# Reshaping a minibinder against a Paenibacillus N-acetyltransferase

Our target was an N-acetyltransferase from Paenibacillus.

Target sequence: MFEIRMITPEDTESYWDLRLNALKNNPEAFSANYEDQISRSLDSVRARILTINDHFIMGAFNNEIVIGMIGFVREPDKKLSHKGNIWGTYVLPEFRGQGIGHKLLDKVLLRAKKIEGISQINLGVITFNEAAKKMYESHGFISYGLEKNSMIHNEKYFDEELMAYHF

Starting minibinder: SYTLRQYYKAVKLNTDDPKFVATAIKAFLRVYEEEMGIKGTEKIFEELMSYVKKGDYEKVFEILERLIKEVEKKQ

This is the structural model for those sequences.
């Protein structure tokens, strides 16, 4: 059985293991670079886990080990503060196909709906990631654009589907 | 206060990520407003972000440390 709950500073080491796994194994899915992140101190990582109303990371736990995540961040600029962004969506490969991503997204959306002043949530997903796109669509996200050449990795360009959830 | 110092630490340890720094500064200022019983730190946010864009983190830390001391003096 998996537990879905917010990642806290006490979960730093397990969270970071998952994050580095994601950056190493799916580098085209994330703008952060594995090589830049691997040298980051655990103190730095722990300090990034803010766990506040409009900035948090939802985790899926198996026996207290983080095996999946979805991050949420509200736009900090006042004129953009009606928007939140999803980032860092990842489930360890051996735990996929069990609805963990859907459960994570449910919890993120439930929490985000309680944030005063938020009226939409944005995300990008690499176009070949059909599973993630279908998951987002099934939760009410709608594509609004395509960013061609959104990312380059190993001299290859990747396009990004831009999606939004409107309250 | 403990919470302000945690957000300051978040800024100090993550200067390589300006977008995260912006979020941490916003969280810091929200707590500062609450502790001081004031409103309207938008100009302070804009000033801090101008230094972040320039990479002048010495100035960023100076300002944040001053704000922490103001709160602690009131306590």
């Amino acid at each position: 059985m998996f537990e879905i709950r917010m990642i806290t500073p006490e979960d730093t080491e397990s969270y970071w293991d998952l994050r580095l796994n994601a950056l190493k194994n799916n580098p085209e899915a994330f703008s952060a670079n594995y090589e830049d992140q691997i040298s980051r101190s655990l103190d730095s990582v722990r300090a990034r886990i803010l766990t506040i109303n409009d900035h948090f990371i939802m985790g899926a736990f198996n026996n207290e080990i983080v095996i999946g995540m979805i991050g949420f961040v509200r736009e900090p600029d006042k004129k953009l503060s009606h928007k939140g962004n999803i980032w860092g969506t990842y489930v360890l490969p051996e735990f996929r196909g069990q609805g963990i991503g859907h459960k994570l997204l449910d919890k993120v959306l439930l929490r985000a709906k309680k944030i005063e002043g938020i009226s939409q949530i944005n995300l990008g997903v690499i176009t070949f990631n059909e599973a993630a796109k279908k998951m987002y669509e099934s939760h009410g996200f709608i594509s609004y654009g395509l960013e061609k050449n959104s990312m380059i990795h190993n001299e290859k360009y990747f396009d990004e589907e831009l999606m939004a959830y409107h309250f | 206060s403990y919470t302000l110092r945690q957000y300051y630490k978040a800024v100090k340890l993550n200067t390589d990520d300006p977008k995260f720094v912006a979020t941490a500064i916003k969280a810091f200022l929200r707590v500062y407003e609450e502790e001081m019983g004031i409103k309207g730190t938008e100009k302070i946010f804009e000033e801090l972000m101008s230094y972040v864009k320039k990479g002048d983190y010495e100035k960023v830390f100076e300002i944040l440390e001053r704000l922490i001391k103001e709160v602690e003096k009131k306590q």

Every structure and binding effect described here was inferred by computation, not observed in an experiment.

## The Pro76–Lys78 edge and the Leu50 patch

The first design carried Phe45Tyr in the binder's third helix, where phenylalanine had only grazed target Pro76 and Asp77. Predicted binding improved, and this became the parent, the best design so far and the base for further substitutions. Tyr45 found no lasting partner, but the binder shifted: its Thr3 and Gln6 reached target Ile52, and Gln6 hydrogen-bonded to the target's Thr51 backbone. That repositioning may explain the gain.

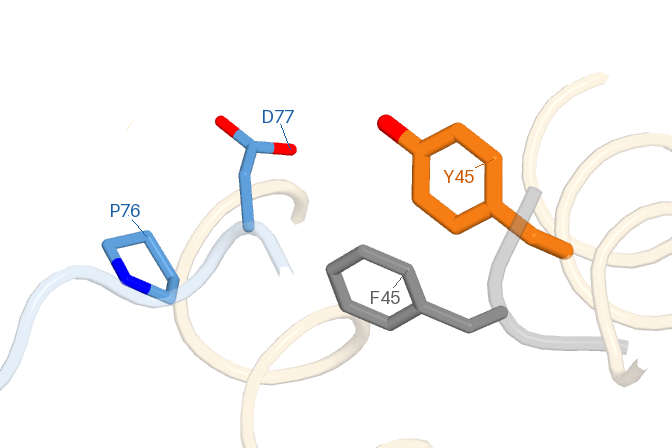
Phe45Tyr beside target Pro76 and Asp77, with the old side chain gray, the new one orange and target residues blue. Only one of the repeated predictions is pictured each time, with dashes for its possible hydrogen bonds; only those that persist from model to model count as bonds in the text.

Next came Tyr7His, Lys9Arg, Asp17Asn and Arg30Tyr. In the binder's first helix, Tyr7 had rested against target Leu50 and Ile52 and hydrogen-bonded to His55, while Lys9 skimmed target Ala47. Loop residue Asp17 had formed salt bridges with target Arg40 and Arg48, and second-helix Arg30 with target Asp54. Predicted affinity fell sharply, and no reliable binding arrangement emerged. Losing charge pairs and hydrophobic contact together was a plausible cause.

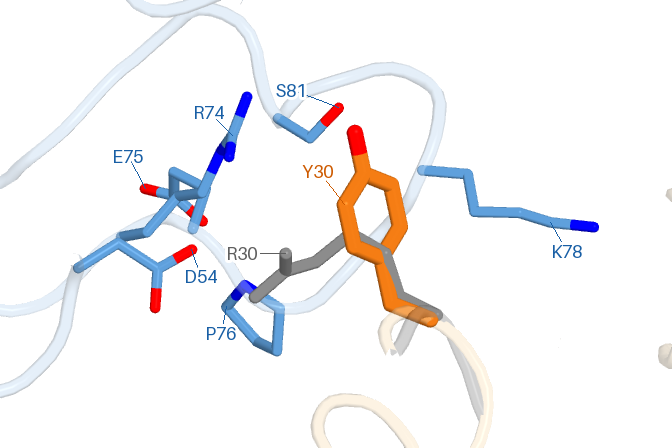
Arg30Tyr, overlaid on the parent's pose, near target Asp54, Arg74, Pro76 and Lys78.

Another design combined Tyr2Val and Glu33Lys. Binder Tyr2 had hydrogen-bonded to target Thr51, and Glu33, in the second helix, had paired with target Lys78. It was predicted to bind far worse. Val2 held no lasting contact, and Lys33 put a positive charge beside Lys78, probably turning attraction into repulsion.

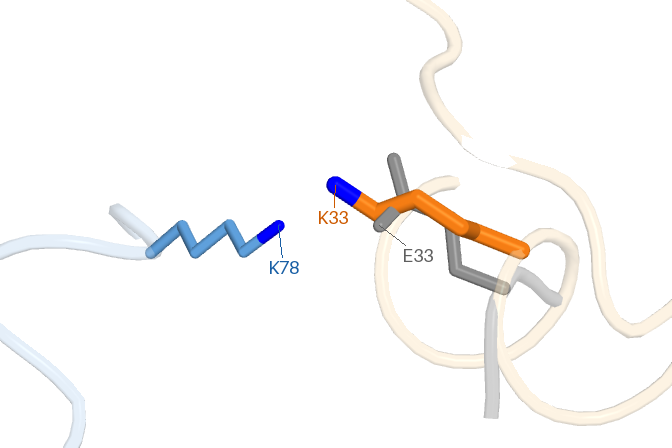
Glu33Lys beside target Lys78.

Tyr7Asp and Asp17Gln replaced the binder's ring against target Leu50 and Ile52 and its carboxylate facing target Arg40 and Arg48. Predicted binding was greatly reduced, leaving the binder's placement uncertain. Aspartate likely suited the hydrophobic patch poorly, and neutral glutamine could not form salt bridges.

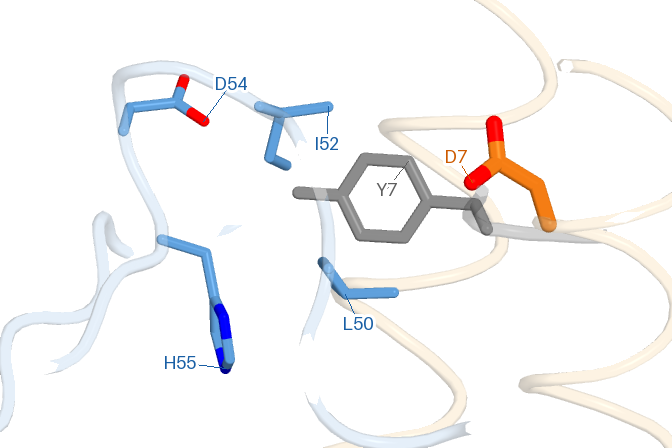
Tyr7Asp with target Leu50, Ile52, Asp54 and His55.

Then came Ala10Trp and Glu42Tyr. First-helix Ala10 had lightly brushed target Ala47 and Leu50, and third-helix Glu42 had formed a salt bridge with target Lys78. The pair was predicted to be very harmful, and the complex could not be modelled with confidence. Tryptophan may have been too bulky for that space, while tyrosine gave up a charge pair.

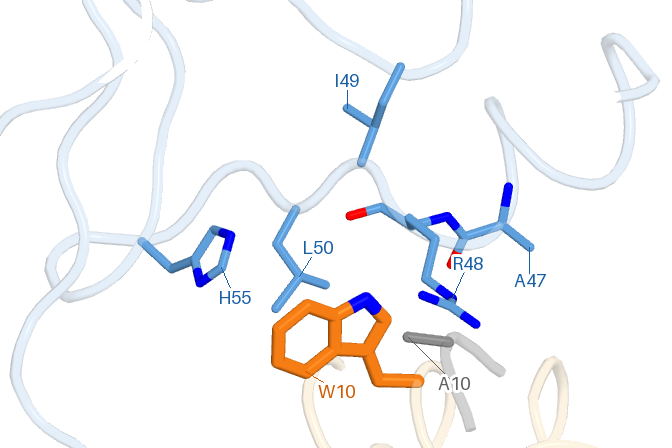
Ala10Trp near target Ala47, Arg48, Ile49, Leu50 and His55.

## The Val73 surface and the target's arginines

Lys19Tyr changed a second-helix position that had no persistent contact with the target. This design was predicted to bind worse. The new ring lay against target Val73 and Pro76, and the binder moved, bringing its Leu13 to target Asp43 and Ser44 while its Thr3 and Gln6 left target Thr51 and Ile52. In this background, the gains apparently did not cover the losses.

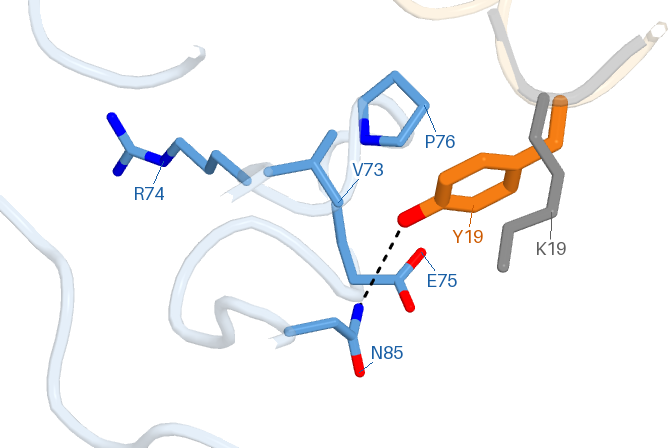
Lys19Tyr near target Val73, Glu75 and Pro76, with the parent overlaid on the new pose.

The following design brought together Tyr7Arg, Asp16Tyr, Lys26Arg and Glu33Thr. Binder Tyr7 had covered the target's Leu50 patch, while Asp16, Lys26 and Glu33 had paired with target Arg40, Asp77 and Lys78, respectively. Predicted affinity dropped steeply. With no dependable pose to inspect, we could only suspect the loss of the aromatic ring and the acidic groups.

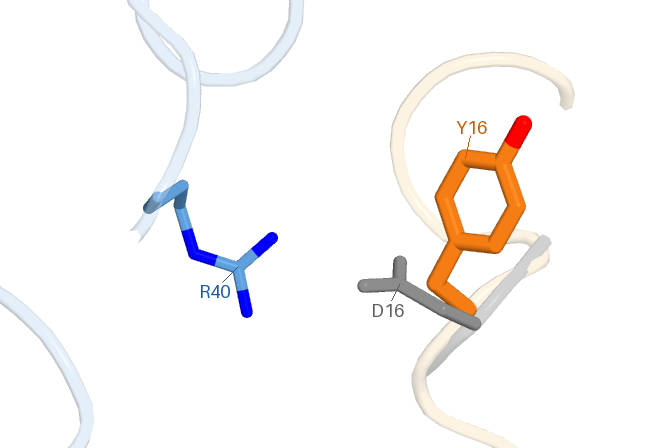
Asp16Tyr, overlaid on the parent's pose, beside target Arg40.

## Around the Ile49–Asp54 loop

Thr3Tyr, Gln6Asp, Phe20Leu and Ala27His came as a set. Binder Thr3 and Gln6 had touched target Ile52, with Gln6 also bonding to the Thr51 backbone. In the second helix, Phe20 had leaned on target Arg48, and Ala27 had just reached target Pro76. The design was predicted to bind much worse and had no convincing placement. Larger side chains at positions 3 and 27 might have crowded the interface, though no substitution could be singled out.

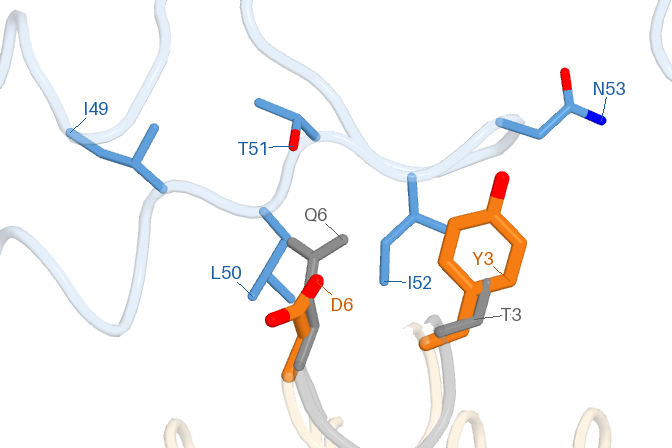
Gln6Asp and Thr3Tyr along the target loop from Ile49 to Asn53.

Ala10Glu and Phe20Gly altered the binder's small side chain near target Ala47 and Leu50 and its ring against target Arg48. Predicted binding was severely reduced, again without a trustworthy pose. Glutamate may have forced a charge into a tight space, while glycine removed the ring and could have loosened the helix.

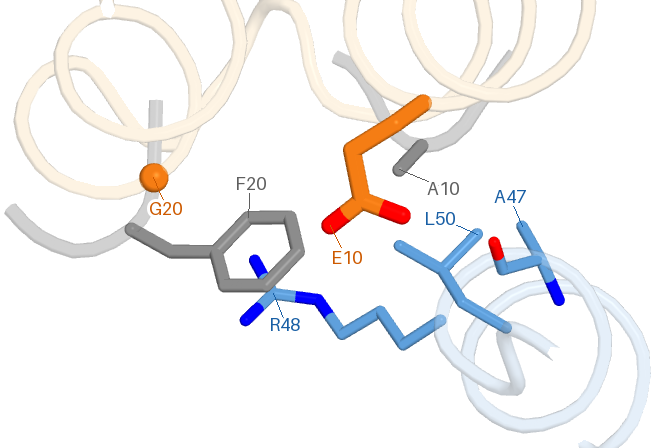
Ala10Glu and Phe20Gly with target Ala47, Arg48 and Leu50.

What about Arg30Lys alone? The binder's arginine had bridged to target Asp54 and touched Lys78, while sitting near the like-charged target Arg74. Predicted affinity fell. Lys30 kept no stable contact, and the binder shifted, with its Thr3 and Gln6 leaving target Ile52. Positive charge alone seemed insufficient, perhaps because the bridge needed arginine's reach and broad guanidinium group.

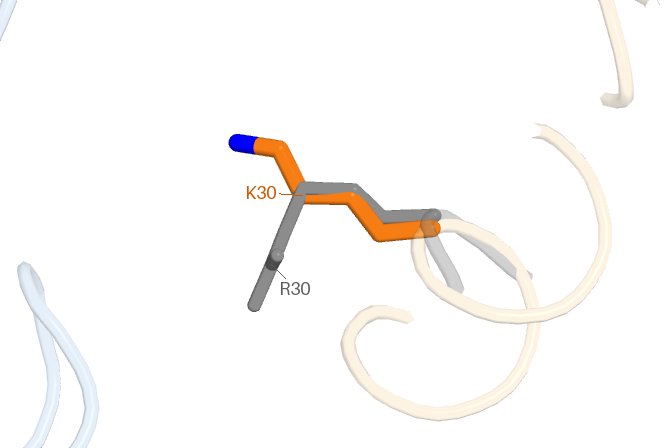
Arg30Lys, with the parent overlaid on the new pose and no target residue near enough to draw.

Tyr7His then appeared by itself, changing the ring that met target Leu50, Ile52 and His55. It was predicted to be harmful. Histidine only skimmed Leu50 and Ile52, the hydrogen bond to His55 disappeared, and the pose moved. The smaller, more polar ring probably covered this patch less well.

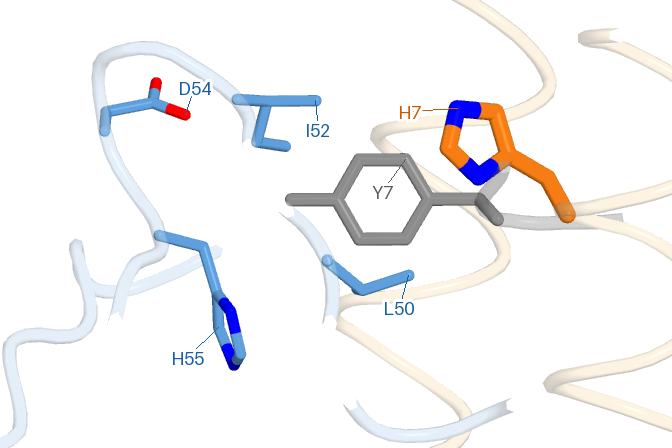
Tyr7His beside target Leu50, Ile52, Asp54 and His55.

## The Leu50 backbone and the His55–Pro76 surface

The next design paired Gln6Arg with Lys19Tyr. Binder Gln6 had engaged the target's Thr51 backbone and Ile52, while Lys19 had lacked a regular partner. Predicted affinity rose, and both substitutions joined Tyr45 in the parent.

Arg6 hydrogen-bonded to the backbone of target Ile49 and Leu50 and lay along Leu50, while Tyr19 again met target Val73 and Pro76. The first helix lost contact with target Ile52 but gained it at Asp43 and Ser44. Since Lys19Tyr alone had reduced predicted binding, Gln6Arg made the difference here, plausibly by donating hydrogen bonds to backbone carbonyls. Whether it needed Tyr19 remained untested.

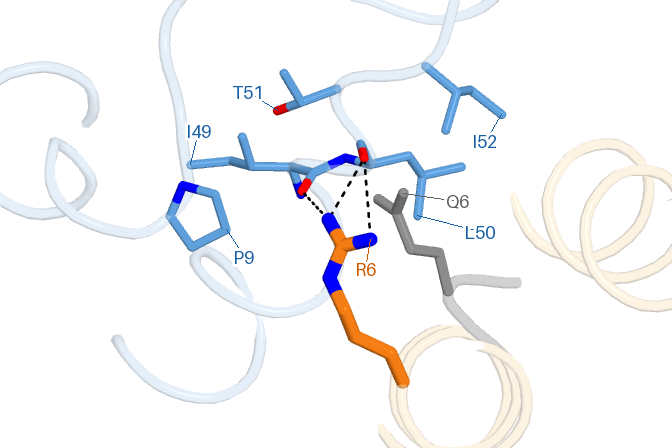
Gln6Arg near target Pro9, Ile49, Leu50, Thr51 and Ile52.

On that parent came Tyr19Phe, Thr23Val, Val31Glu and Lys53Arg. Binder Tyr19 and Thr23 had both touched target Val73 and Pro76, and Thr23 had also contacted and hydrogen-bonded to target His55. Second-helix Val31 and third-helix Lys53 had made no sustained target contact. The design was predicted to bind better and became the parent.

Phe19 added contact with target Glu75, Val23 kept threonine's neighbours without the hydrogen bond, and Glu31 and Arg53 stayed unengaged. Removing hydroxyls may have suited this largely nonpolar surface, but the substitutions' separate contributions were unknown.

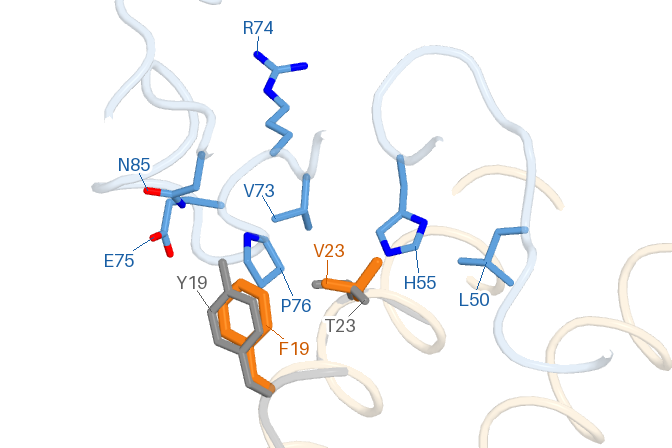
Thr23Val and Tyr19Phe with target His55, Val73, Glu75 and Pro76.

## The Asp43–Arg48 helix and its flanking loops

Arg6Tyr and Leu13Arg both changed the binder's first helix. Arg6 had held the backbone of target Ile49 and Leu50, and Leu13 had nestled against target Asp43 and Ser44, with a backbone hydrogen bond to the serine. Predicted binding was greatly reduced.

Tyr6 bonded to the backbone of target Arg46 and Ile49, and binder Arg13 and Lys9 formed salt bridges with target Asp43. However, binder Asn14 lost its hydrogen bonds to target Ser44, and Ala10 left target Ala47. The new charge pairs apparently could not replace that close fit.

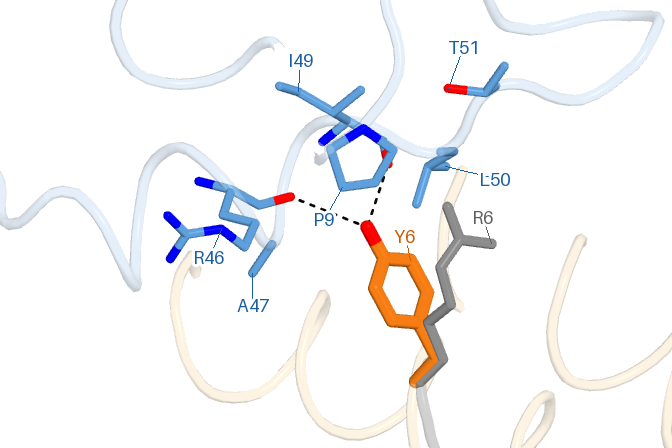
Arg6Tyr near target Arg46, Ala47, Ile49 and Leu50.

Arg6Lys, Asp16Met, Val23Pro and Arg30Met also arrived together. Binder Arg6 had gripped the target loop's backbone, Asp16 and Arg30 had paired with target Arg40 and Asp54, and Val23 had sat against target His55, Val73 and Pro76. The design was predicted to bind far worse, and its position on the target was unresolved. Proline likely disturbed the second helix, while the methionines could not preserve the salt bridges.

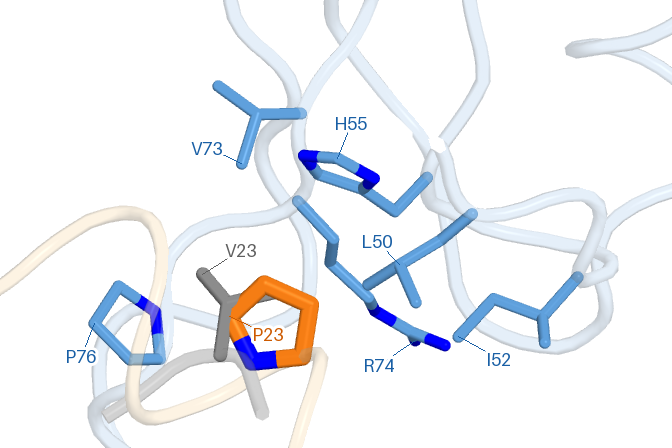
Val23Pro near target Leu50, His55, Val73 and Pro76.

## The whole interface

The best design overall carried Gln6Arg, Lys19Phe, Thr23Val, Val31Glu, Phe45Tyr and Lys53Arg, and was predicted to bind far better than the start. In its confidently modelled interface, binder Tyr45 now touched and hydrogen-bonded to target Asp77.

Final sequence: SYTLRRYYKAVKLNTDDPFFVAVAIKAFLREYEEEMGIKGTEKIYEELMSYVRKGDYEKVFEILERLIKEVEKKQ

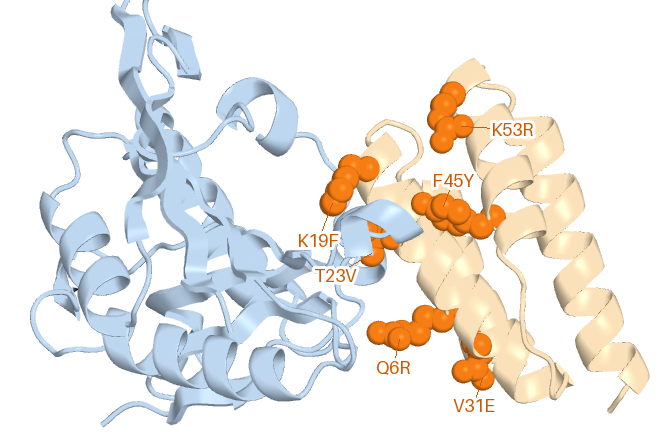
The final complex, with the target pale blue, the binder pale orange and side chains that differ from the start as orange spheres.

So what did this target want? Along the binder's first helix, the predictions favored arginine at 6 for the target's Ile49–Leu50 backbone, tyrosine at 7 against Leu50, and a small residue at 10 facing Ala47. Binder Leu13 and Asn14 fitted around target Ser44. In the second helix, they favored nonpolar Phe19 and Val23 over target Val73 and Pro76, with Phe20 against target Arg48 and Leu50.

They also favored matching charges: acidic binder residues at 16 and 17 for target Arg40 and Arg48, arginine at 30 for target Asp54, and glutamates at 33 and 42 toward target Lys78.

The clearest things to avoid were histidine at 7 and lysine at 30, each of which lowered predicted affinity alone, as did tyrosine at 19 without Arg6. Less directly, through combined substitutions, the predictions disfavored bulk or charge at 10, proline at 23, losing the ring at 20, and removing the acids that faced the target's basic residues.